# Reading a nanobody interface, edit by edit

The target was Plasmid-related protein.

Target sequence: MRKKDHKMALRYDALQDYCDDPARTGDVQVILYAHYWKGFALAVLDGTTEHPVMDDKGRPYRFRTVEMALAELANISYLSDRIIIDRRMWWP

Starting nanobody, numbered sequentially rather than by an antibody scheme: QLQLVESGGGLVQAGGSLRLSCTASGSAIAMGWFRQGPGKEREFVAYISLIFEFTYYADSVKGRFTISRDNAKNTLYLQMNSLKSEDTAVYYCAARSTQGTSKRVWGKGTRVTVSS

Modelled complex:
Amino acid sequence: MRKKDHKMALRYDALQDYCDDPARTGDVQVILYAHYWKGFALAVLDGTTEHPVMDDKGRPYRFRTVEMALAELANISYLSDRIIIDRRMWWP
Amino acid sequence: QLQLVESGGGLVQAGGSLRLSCTASGSAIAMGWFRQGPGKEREFVAYISLIFEFTYYADSVKGRFTISRDNAKNTLYLQMNSLKSEDTAVYYCAARSTQGTSKRVWGKGTRVTVSS
Repeated sequence: MRKKDHKMALRYDALQDYCDDPARTGDVQVILYAHYWKGFALAVLDGTTEHPVMDDKGRPYRFRTVEMALAELANISYLSDRIIIDRRMWWP
Repeated sequence: QLQLVESGGGLVQAGGSLRLSCTASGSAIAMGWFRQGPGKEREFVAYISLIFEFTYYADSVKGRFTISRDNAKNTLYLQMNSLKSEDTAVYYCAARSTQGTSKRVWGKGTRVTVSS
């Protein structure tokens, strides 16, 4: 957004390369945002910088369940083993 | 403290349209609309996730109502088309703060009356 620059979204297919950056000194934190009838949207937190993660069509990358998220993310190196589930957007 | 002010309610004929506005005085991560009709419990209408811009609508309003946001004005809109007498209600804006409170914040409401 041009009014105040937001951190750019990451494509899911670029997430491994992002996490592999040799300048990184710690693991990338996973946040799963729960949404009613929309499953869990993926974001990653790198220090204080949060990036929403998008699919190849620019839509939010989502998992139907936490178990599916764990299984799919298991093959990405340097993600933290601790995952935040944020339910502030889970309505009604 | 996050505060919400609704506007745009009024009297409209069935089949008509209204746009509701809700201006927030702080930072929110999600915003939405609920309504309470005469003698009814408050019910969910629509919400938008502000990080991902996901939208979700109650079945009773799908295809007729559109939720949207203007980030520069920190304002949430509900465009209500093809209004029916059943849409008569006080409409409440709700939001969840970016800060760590567990409760949704509510506006005072704006009244919509749909006449036949």

Every structure and binding outcome described here was computed, not measured in an experiment.

## 1. Arg96Tyr

Arg96Tyr left predicted binding about the same. The binder's arginine lay against target Arg88 and Trp91, and tyrosine kept both partners, although binder Thr98 lost its backbone hydrogen bond to target Arg88. A flat ring apparently could stand in for arginine's flat guanidinium group. The starting design remained the parent sequence, the basis for the next variant.

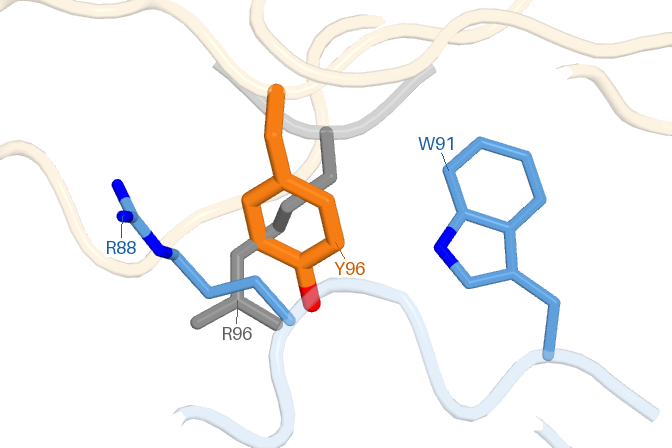
Arg96Tyr beside target Arg88 and Trp91, with the old side chain gray, the new one orange and target residues blue. The close-ups each come from a single predicted structure, whose polar contacts are dashed; some don't hold up in repeat predictions, and the text doesn't count them.

## 2. Ile29Leu and Ala94Tyr

Together, Ile29Leu and Ala94Tyr were predicted to be harmful. Binder Ile29 had touched target Arg88 and Met89, while binder Ala94 had met target Trp91. The variant could not be placed reliably on the target. Tyrosine may have crowded the tryptophan, or leucine's different branching may have fitted poorly, but the effects could not be separated. Neither edit was kept.

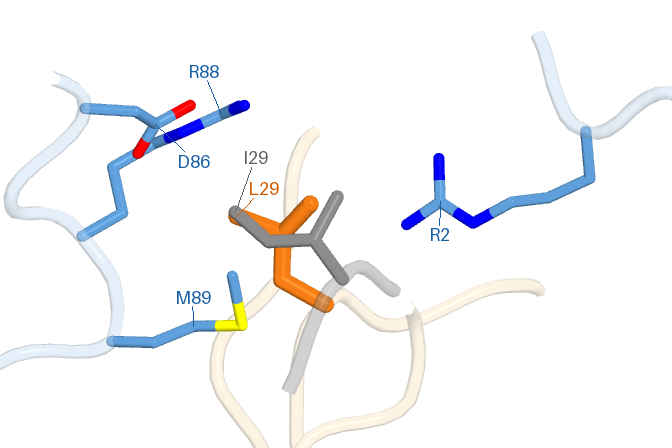
Ile29Leu with target Arg2, Asp86, Arg88 and Met89.

## 3. Phe54Glu

With Phe54Glu, predicted binding was stronger. The binder's phenylalanine had rested among target His35, Lys38, Ala41, Pro60 and Arg62. Glutamate gave up much of that contact, but stayed against Pro60 and formed a salt bridge with Arg62. Pairing charges probably suited this basic patch better than covering it with a ring.

Elsewhere, binder Phe44 and Tyr47 reached target Trp37, with Tyr47 leaving target His35, and binder Ser49 met target Met89. Phe54Glu entered the parent sequence.

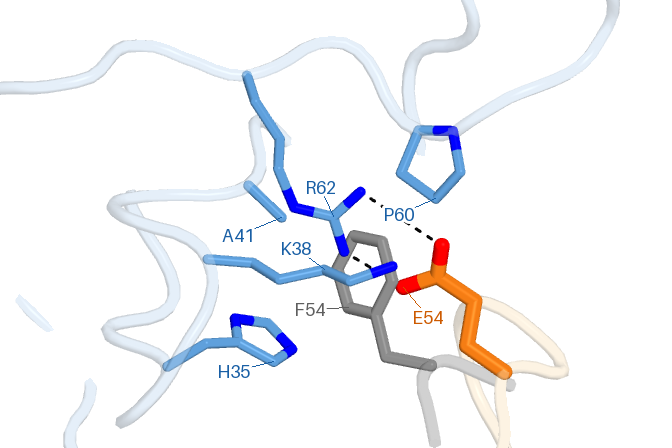
Phe54Glu among target His35, Lys38, Ala41, Pro60 and Arg62.

## 4. Ser49Asn and Arg96Tyr

Combining Ser49Asn with Arg96Tyr was predicted to be harmless, though it brought no gain. Binder Asn49 touched target Met89 as serine had. Binder Tyr96 stayed against target Arg88 and Trp91 but lacked arginine's hydrogen bond to the Arg88 backbone. Binder Phe44 and Tyr47 also left target Trp37, and binder Phe52 left target Met89, at no evident net cost. The parent sequence stood.

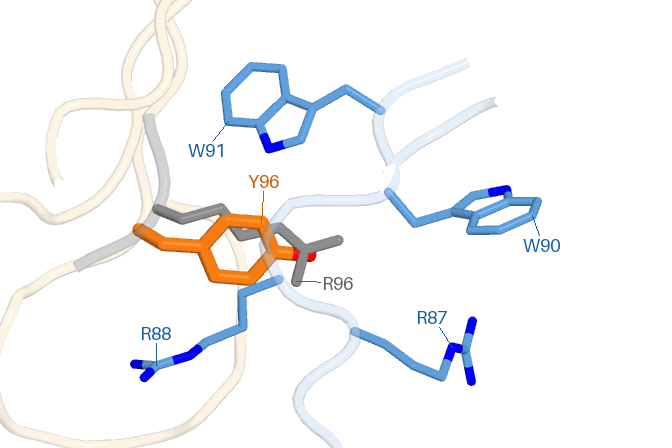
Arg96Tyr with target Arg87, Arg88, Trp90 and Trp91.

## 5. Ile29Glu

Predicted binding was far weaker after Ile29Glu. In the parent sequence, this isoleucine nestled against target Tyr33, Arg88 and Met89, whereas glutamate gave no dependable model of the complex. A nearby arginine does not guarantee a useful salt bridge: the site probably needed nonpolar contact, and stripping water from a carboxylate is costly. The edit was dropped.

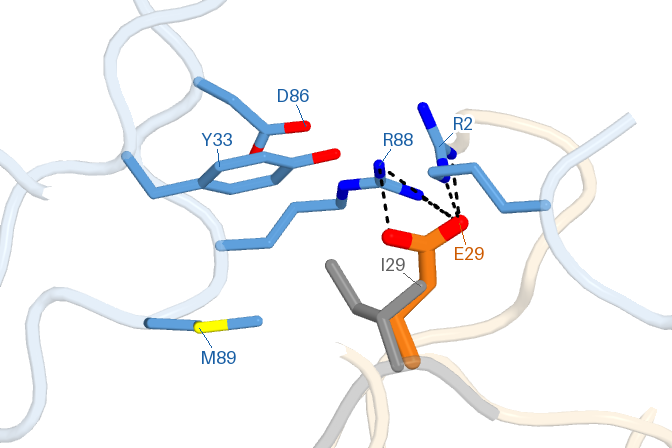
Ile29Glu near target Tyr33, Asp86, Arg88 and Met89.

## 6. Ile29Glu and Phe52Tyr

The pair Ile29Glu and Phe52Tyr was predicted to be very harmful and was discarded. Binder Phe52 had covered target Tyr33, His35, Ala41, Leu42, Pro52, Pro60 and Met89, but the variant's placement was too uncertain to assign new contacts. Because Ile29Glu had already caused a large decline alone, this result said little about tyrosine's added hydroxyl.

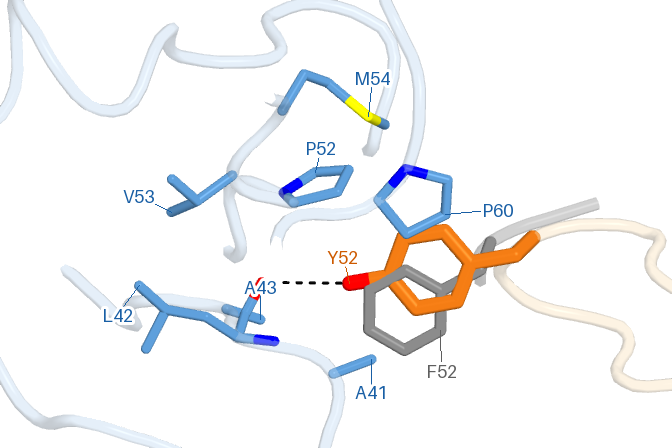
Phe52Tyr with target Ala41, Leu42, Pro52 and Pro60.

## 7. Tyr47Gly and Ser49Gly

Tyr47Gly and Ser49Gly together made predicted binding weaker. Binder Tyr47 had leaned on target Trp37 and Trp91 and hydrogen-bonded to the backbone of target Met89, a residue that binder Ser49 also touched. With both side chains removed, no convincing bound arrangement emerged. Lost contact and a more flexible backbone were both plausible causes, and neither edit could be blamed alone. The parent sequence was retained.

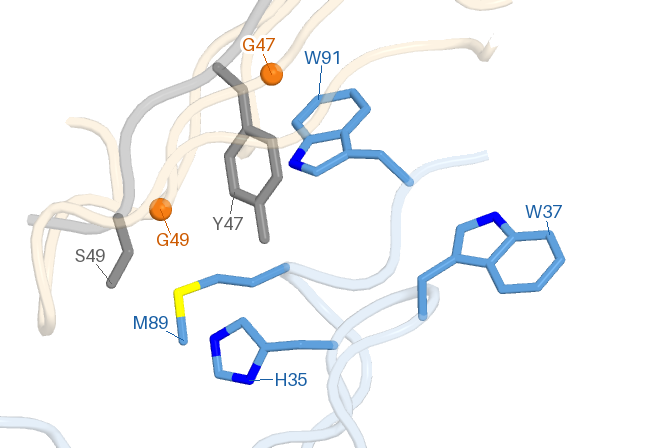
Tyr47Gly and Ser49Gly beside target His35, Trp37, Met89 and Trp91.

## 8. Arg96Val

Arg96Val was predicted to be roughly neutral. Valine still reached target Arg88 and Trp91, without the hydrogen bond to the Arg88 backbone. Binder Ala30 replaced binder Ile29 against target Met89, and binder Phe44 and Tyr47 lost target Trp37. Arginine, tyrosine and valine had now all been tolerated, suggesting that the hydrogen bond from binder position 96 was dispensable. The edit was not carried forward.

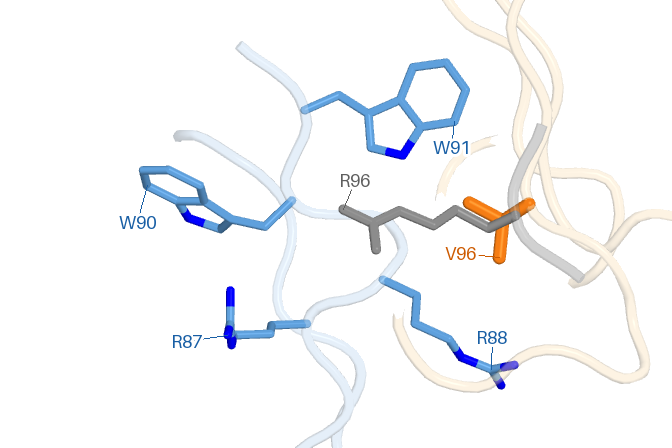
Arg96Val next to target Arg87, Arg88, Trp90 and Trp91.

## 9. Ser49Asp

Predicted binding hardly changed with Ser49Asp. Like serine and asparagine before it, aspartate touched target Met89. Binder Tyr56 gained a hydrogen bond to target His35, while binder Phe52 lost contact with target Met89. The site seemed to accept compact polar side chains, even a charged one, and the parent sequence kept its serine.

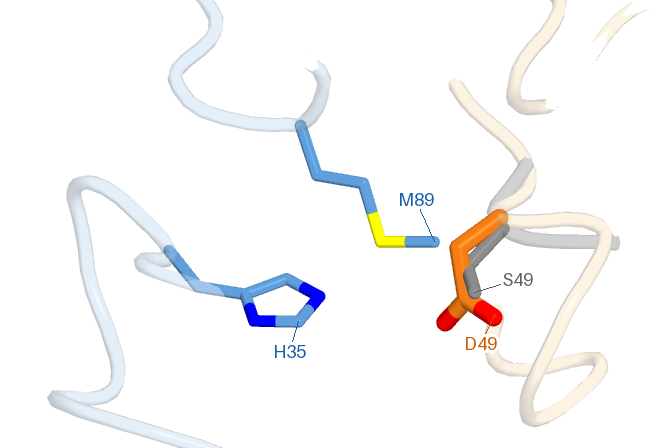
Ser49Asp with target His35 and Met89.

## 10. Arg96Tyr

Made alone on the parent sequence carrying Glu54, Arg96Tyr was predicted to be helpful. Tyrosine again lay against target Arg88 and Trp91, and the hydrogen bonds from binder positions 96 and 98 to target Arg88 disappeared. Target Met89 exchanged binder Ile51 and Phe52 for Ala30 and Tyr47, while binder Ile51 reached target Glu50.

Removing a positive charge beside the target's arginine may have helped, but that could not be the whole explanation, since valine brought no gain, and neither did tyrosine in variants 1 and 4. The benefit appeared to depend on the surrounding sequence. Arg96Tyr joined the parent sequence.

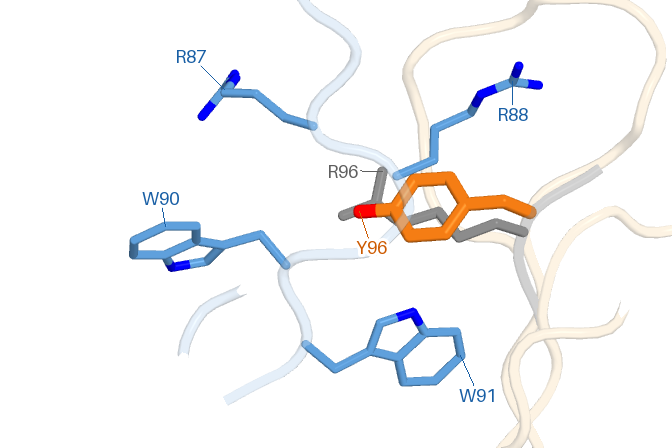
Arg96Tyr alongside target Arg87, Arg88, Trp90 and Trp91.

## 11. Ala30Glu

Ala30Glu made predicted binding much weaker. The binder's alanine had fitted against target Met89 and Trp91, but glutamate kept only Met89, and the nanobody shifted on the target. Binder Ile29 came away from target Tyr33, Arg88 and Met89, and a new hydrogen bond from binder Arg104 to the target's Arg88 backbone did not compensate. Glutamate was probably too large or too polar for this spot, and it was not kept.

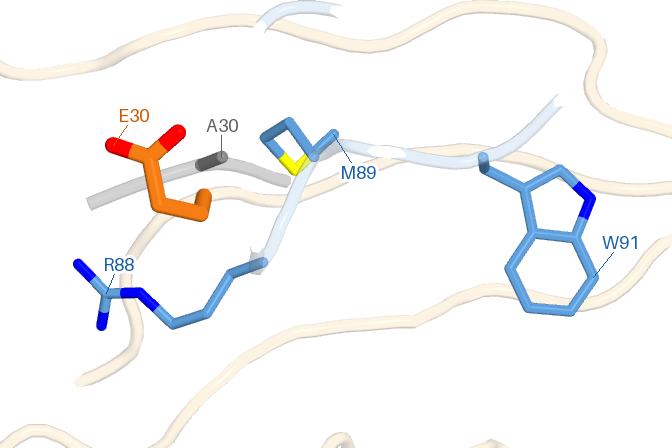
Ala30Glu beside target Arg88, Met89 and Trp91.

## 12. Glu53Asp

Shortening a side chain through Glu53Asp was predicted to be harmless. Glutamate had touched His6 in a target helix, whereas aspartate found no lasting partner. Binder Ile51 traded target Glu50 for Met89, and binder Ile29 lost target Tyr33. The histidine contact seemed to contribute little, and the parent sequence stayed as it was.

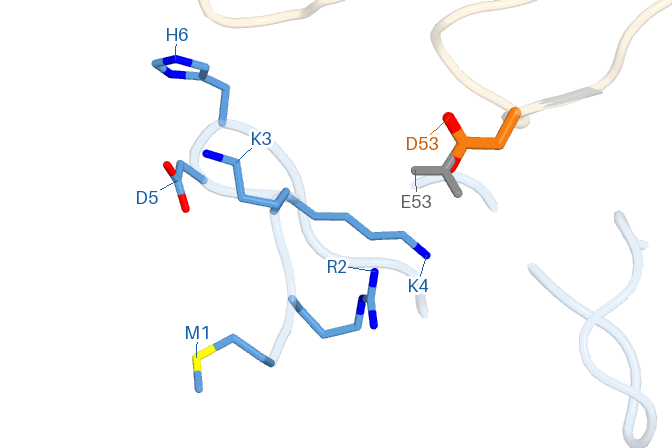
Glu53Asp with the target segment from Met1 to His6.

## 13. Glu53Phe and Glu54Tyr

With Glu53Phe and Glu54Tyr, predicted binding was far weaker. Binder Phe53 lost the contact with target His6. Binder Tyr54 hydrogen-bonded to target His35 and touched target Lys38 and Pro60, but the salt bridge to target Arg62 was gone. Loss of that bridge was a likely cause, in keeping with variant 3, although an exposed phenylalanine could also have contributed. Both edits were rejected.

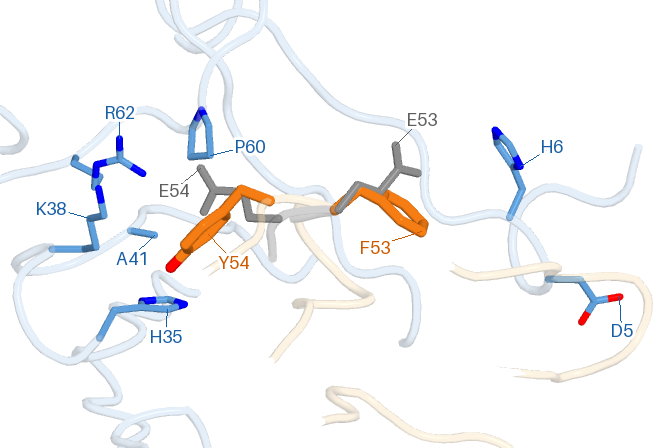
Glu53Phe and Glu54Tyr with target His6, His35, Lys38, Pro60 and Arg62.

## 14. Glu53Gly

Glu53Gly had little effect on predicted binding and was not adopted. Glycine lost target His6 and made no persistent contact of its own. Binder Ile29 also left target Tyr33, and binder Phe44 and Tyr56 left target Trp37. Since the side chain at binder position 53 could be removed altogether, losing its charge was unlikely to explain variant 13.

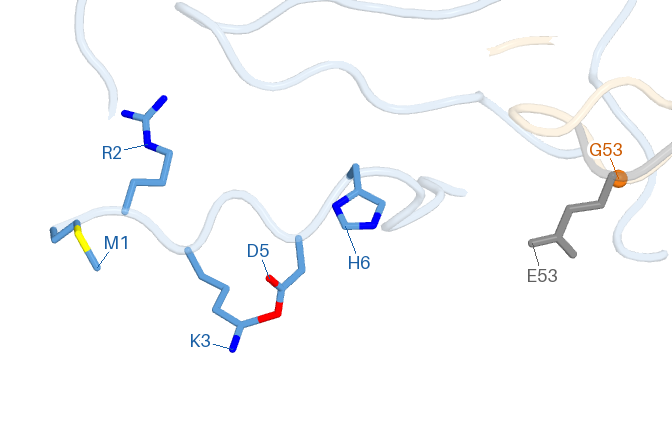
Glu53Gly near target Met1, Arg2, Lys3, Asp5 and His6.

## 15. Phe52Met

Phe52Met was predicted to be very harmful. The binder's ring had spanned Tyr33, Ala41, Leu42 and Pro52 on the target's strands, along with Pro60 in a target loop. With methionine, the complex could not be modelled with confidence. Both side chains are hydrophobic, so this patch probably needed the breadth and rigidity of the ring as well. The parent sequence kept phenylalanine.

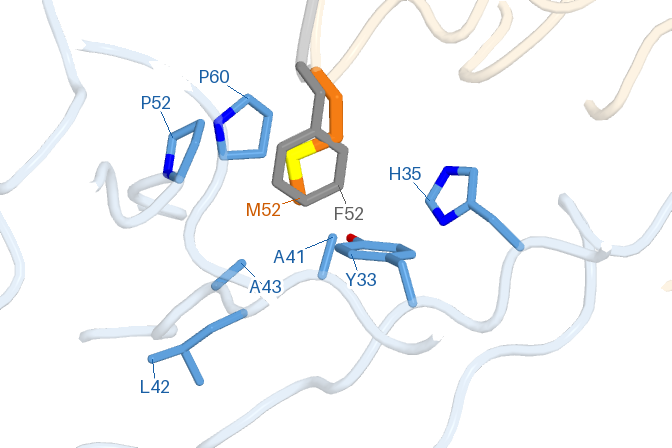
Phe52Met among target Tyr33, His35, Ala41, Leu42, Pro52 and Pro60.

## 16. Ile51Leu and Gly100Leu

Ile51Leu together with Gly100Leu gave stronger predicted binding. Binder Leu51 kept isoleucine's contacts with target Tyr33, Glu50 and Pro52 and added Met89, while losing a backbone hydrogen bond to target His6. Binder Gly100 had only grazed target Arg88, and leucine lightly brushed target Ile31, Leu45, Ile84 and Asp86 as well.

Nearby, target Arg88 gained hydrogen bonds from binder Ser102 and the backbone of binder Gln99, although binder Phe44 and Tyr56 lost some contacts. A better fit at binder position 51 or a more settled loop around position 100 could explain the gain, but neither edit was tested alone. Both entered the parent sequence.

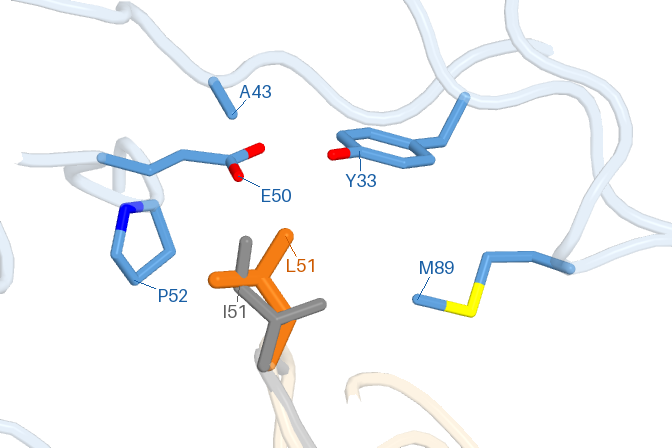
Ile51Leu with target Tyr33, Ala43, Glu50, Pro52 and Met89.

## 17. Gly32Asn and Leu51Met

After Gly32Asn and Leu51Met, predicted binding was much weaker. Binder Gly32 had skimmed target Trp91, and asparagine made similarly faint contact with target Met89. Binder Met51 retained target Tyr33, Glu50 and Pro52 but lost Met89. Binder Ile29 also parted from target Tyr33, Arg88 and Met89, as in variant 11, and new hydrogen bonds from binder Tyr47 and Tyr96 did not make up the difference. Either edit might have disturbed the fit around the target's methionine, and neither was kept.

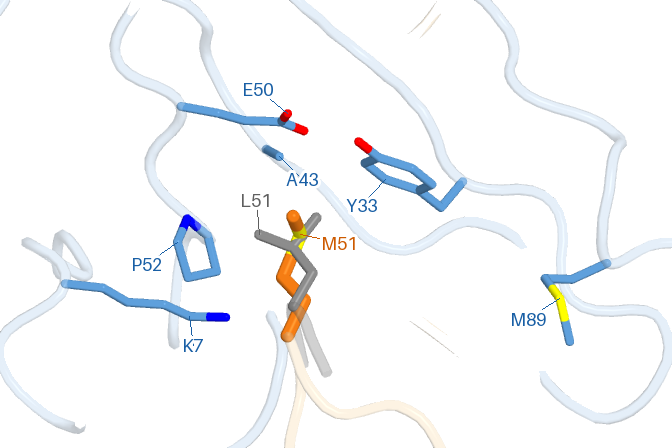
Leu51Met beside target Tyr33, Ala43, Glu50, Pro52 and Met89.

## What the predictions favor

Variant 16 was the best design overall. It carried Ile51Leu, Phe54Glu, Arg96Tyr and Gly100Leu, its interface was modelled with confidence, and its predicted binding was far stronger than that of the starting nanobody.

Final sequence: QLQLVESGGGLVQAGGSLRLSCTASGSAIAMGWFRQGPGKEREFVAYISLLFEETYYADSVKGRFTISRDNAKNTLYLQMNSLKSEDTAVYYCAAYSTQLTSKRVWGKGTRVTVSS

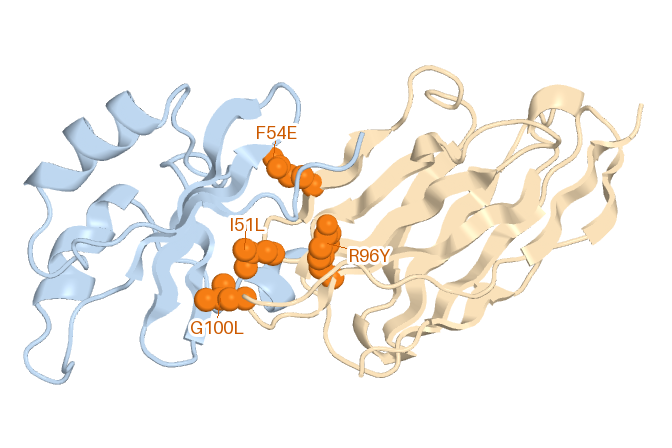
The whole final complex, with the target pale blue, the binder pale orange and the side chains that differ from the start as orange spheres.

The predictions favor a binder that fits closely around the target loop from Arg88 to Pro92. Binder Ile29 supplies a branched nonpolar side chain and Ala30 a small one, while binder Phe34, Phe44, Tyr47, Ala94 and Tyr96 surround target Trp91. Tyrosine's advantage at position 96 depends on context, and the case for Tyr47 and Ala94 rests on paired edits.

Against the target's strands, the predictions favor an aromatic ring at binder position 52, and beside target Arg62 they favor glutamate at binder position 54. Leucines at binder positions 51 and 100 are favored as a pair. There is more freedom at binder position 49, which accepts compact polar residues, and at position 53, which tolerates aspartate or glycine.

The binder edits to avoid are glutamate at 29 or 30 and methionine at 52, along with the pairs Ile29Leu with Ala94Tyr, Tyr47Gly with Ser49Gly, Glu53Phe with Glu54Tyr, and Gly32Asn with Leu51Met. Overall, the predictions favor a negative charge facing target Arg62 and snug, largely nonpolar contact around target Tyr33, Met89 and Trp91.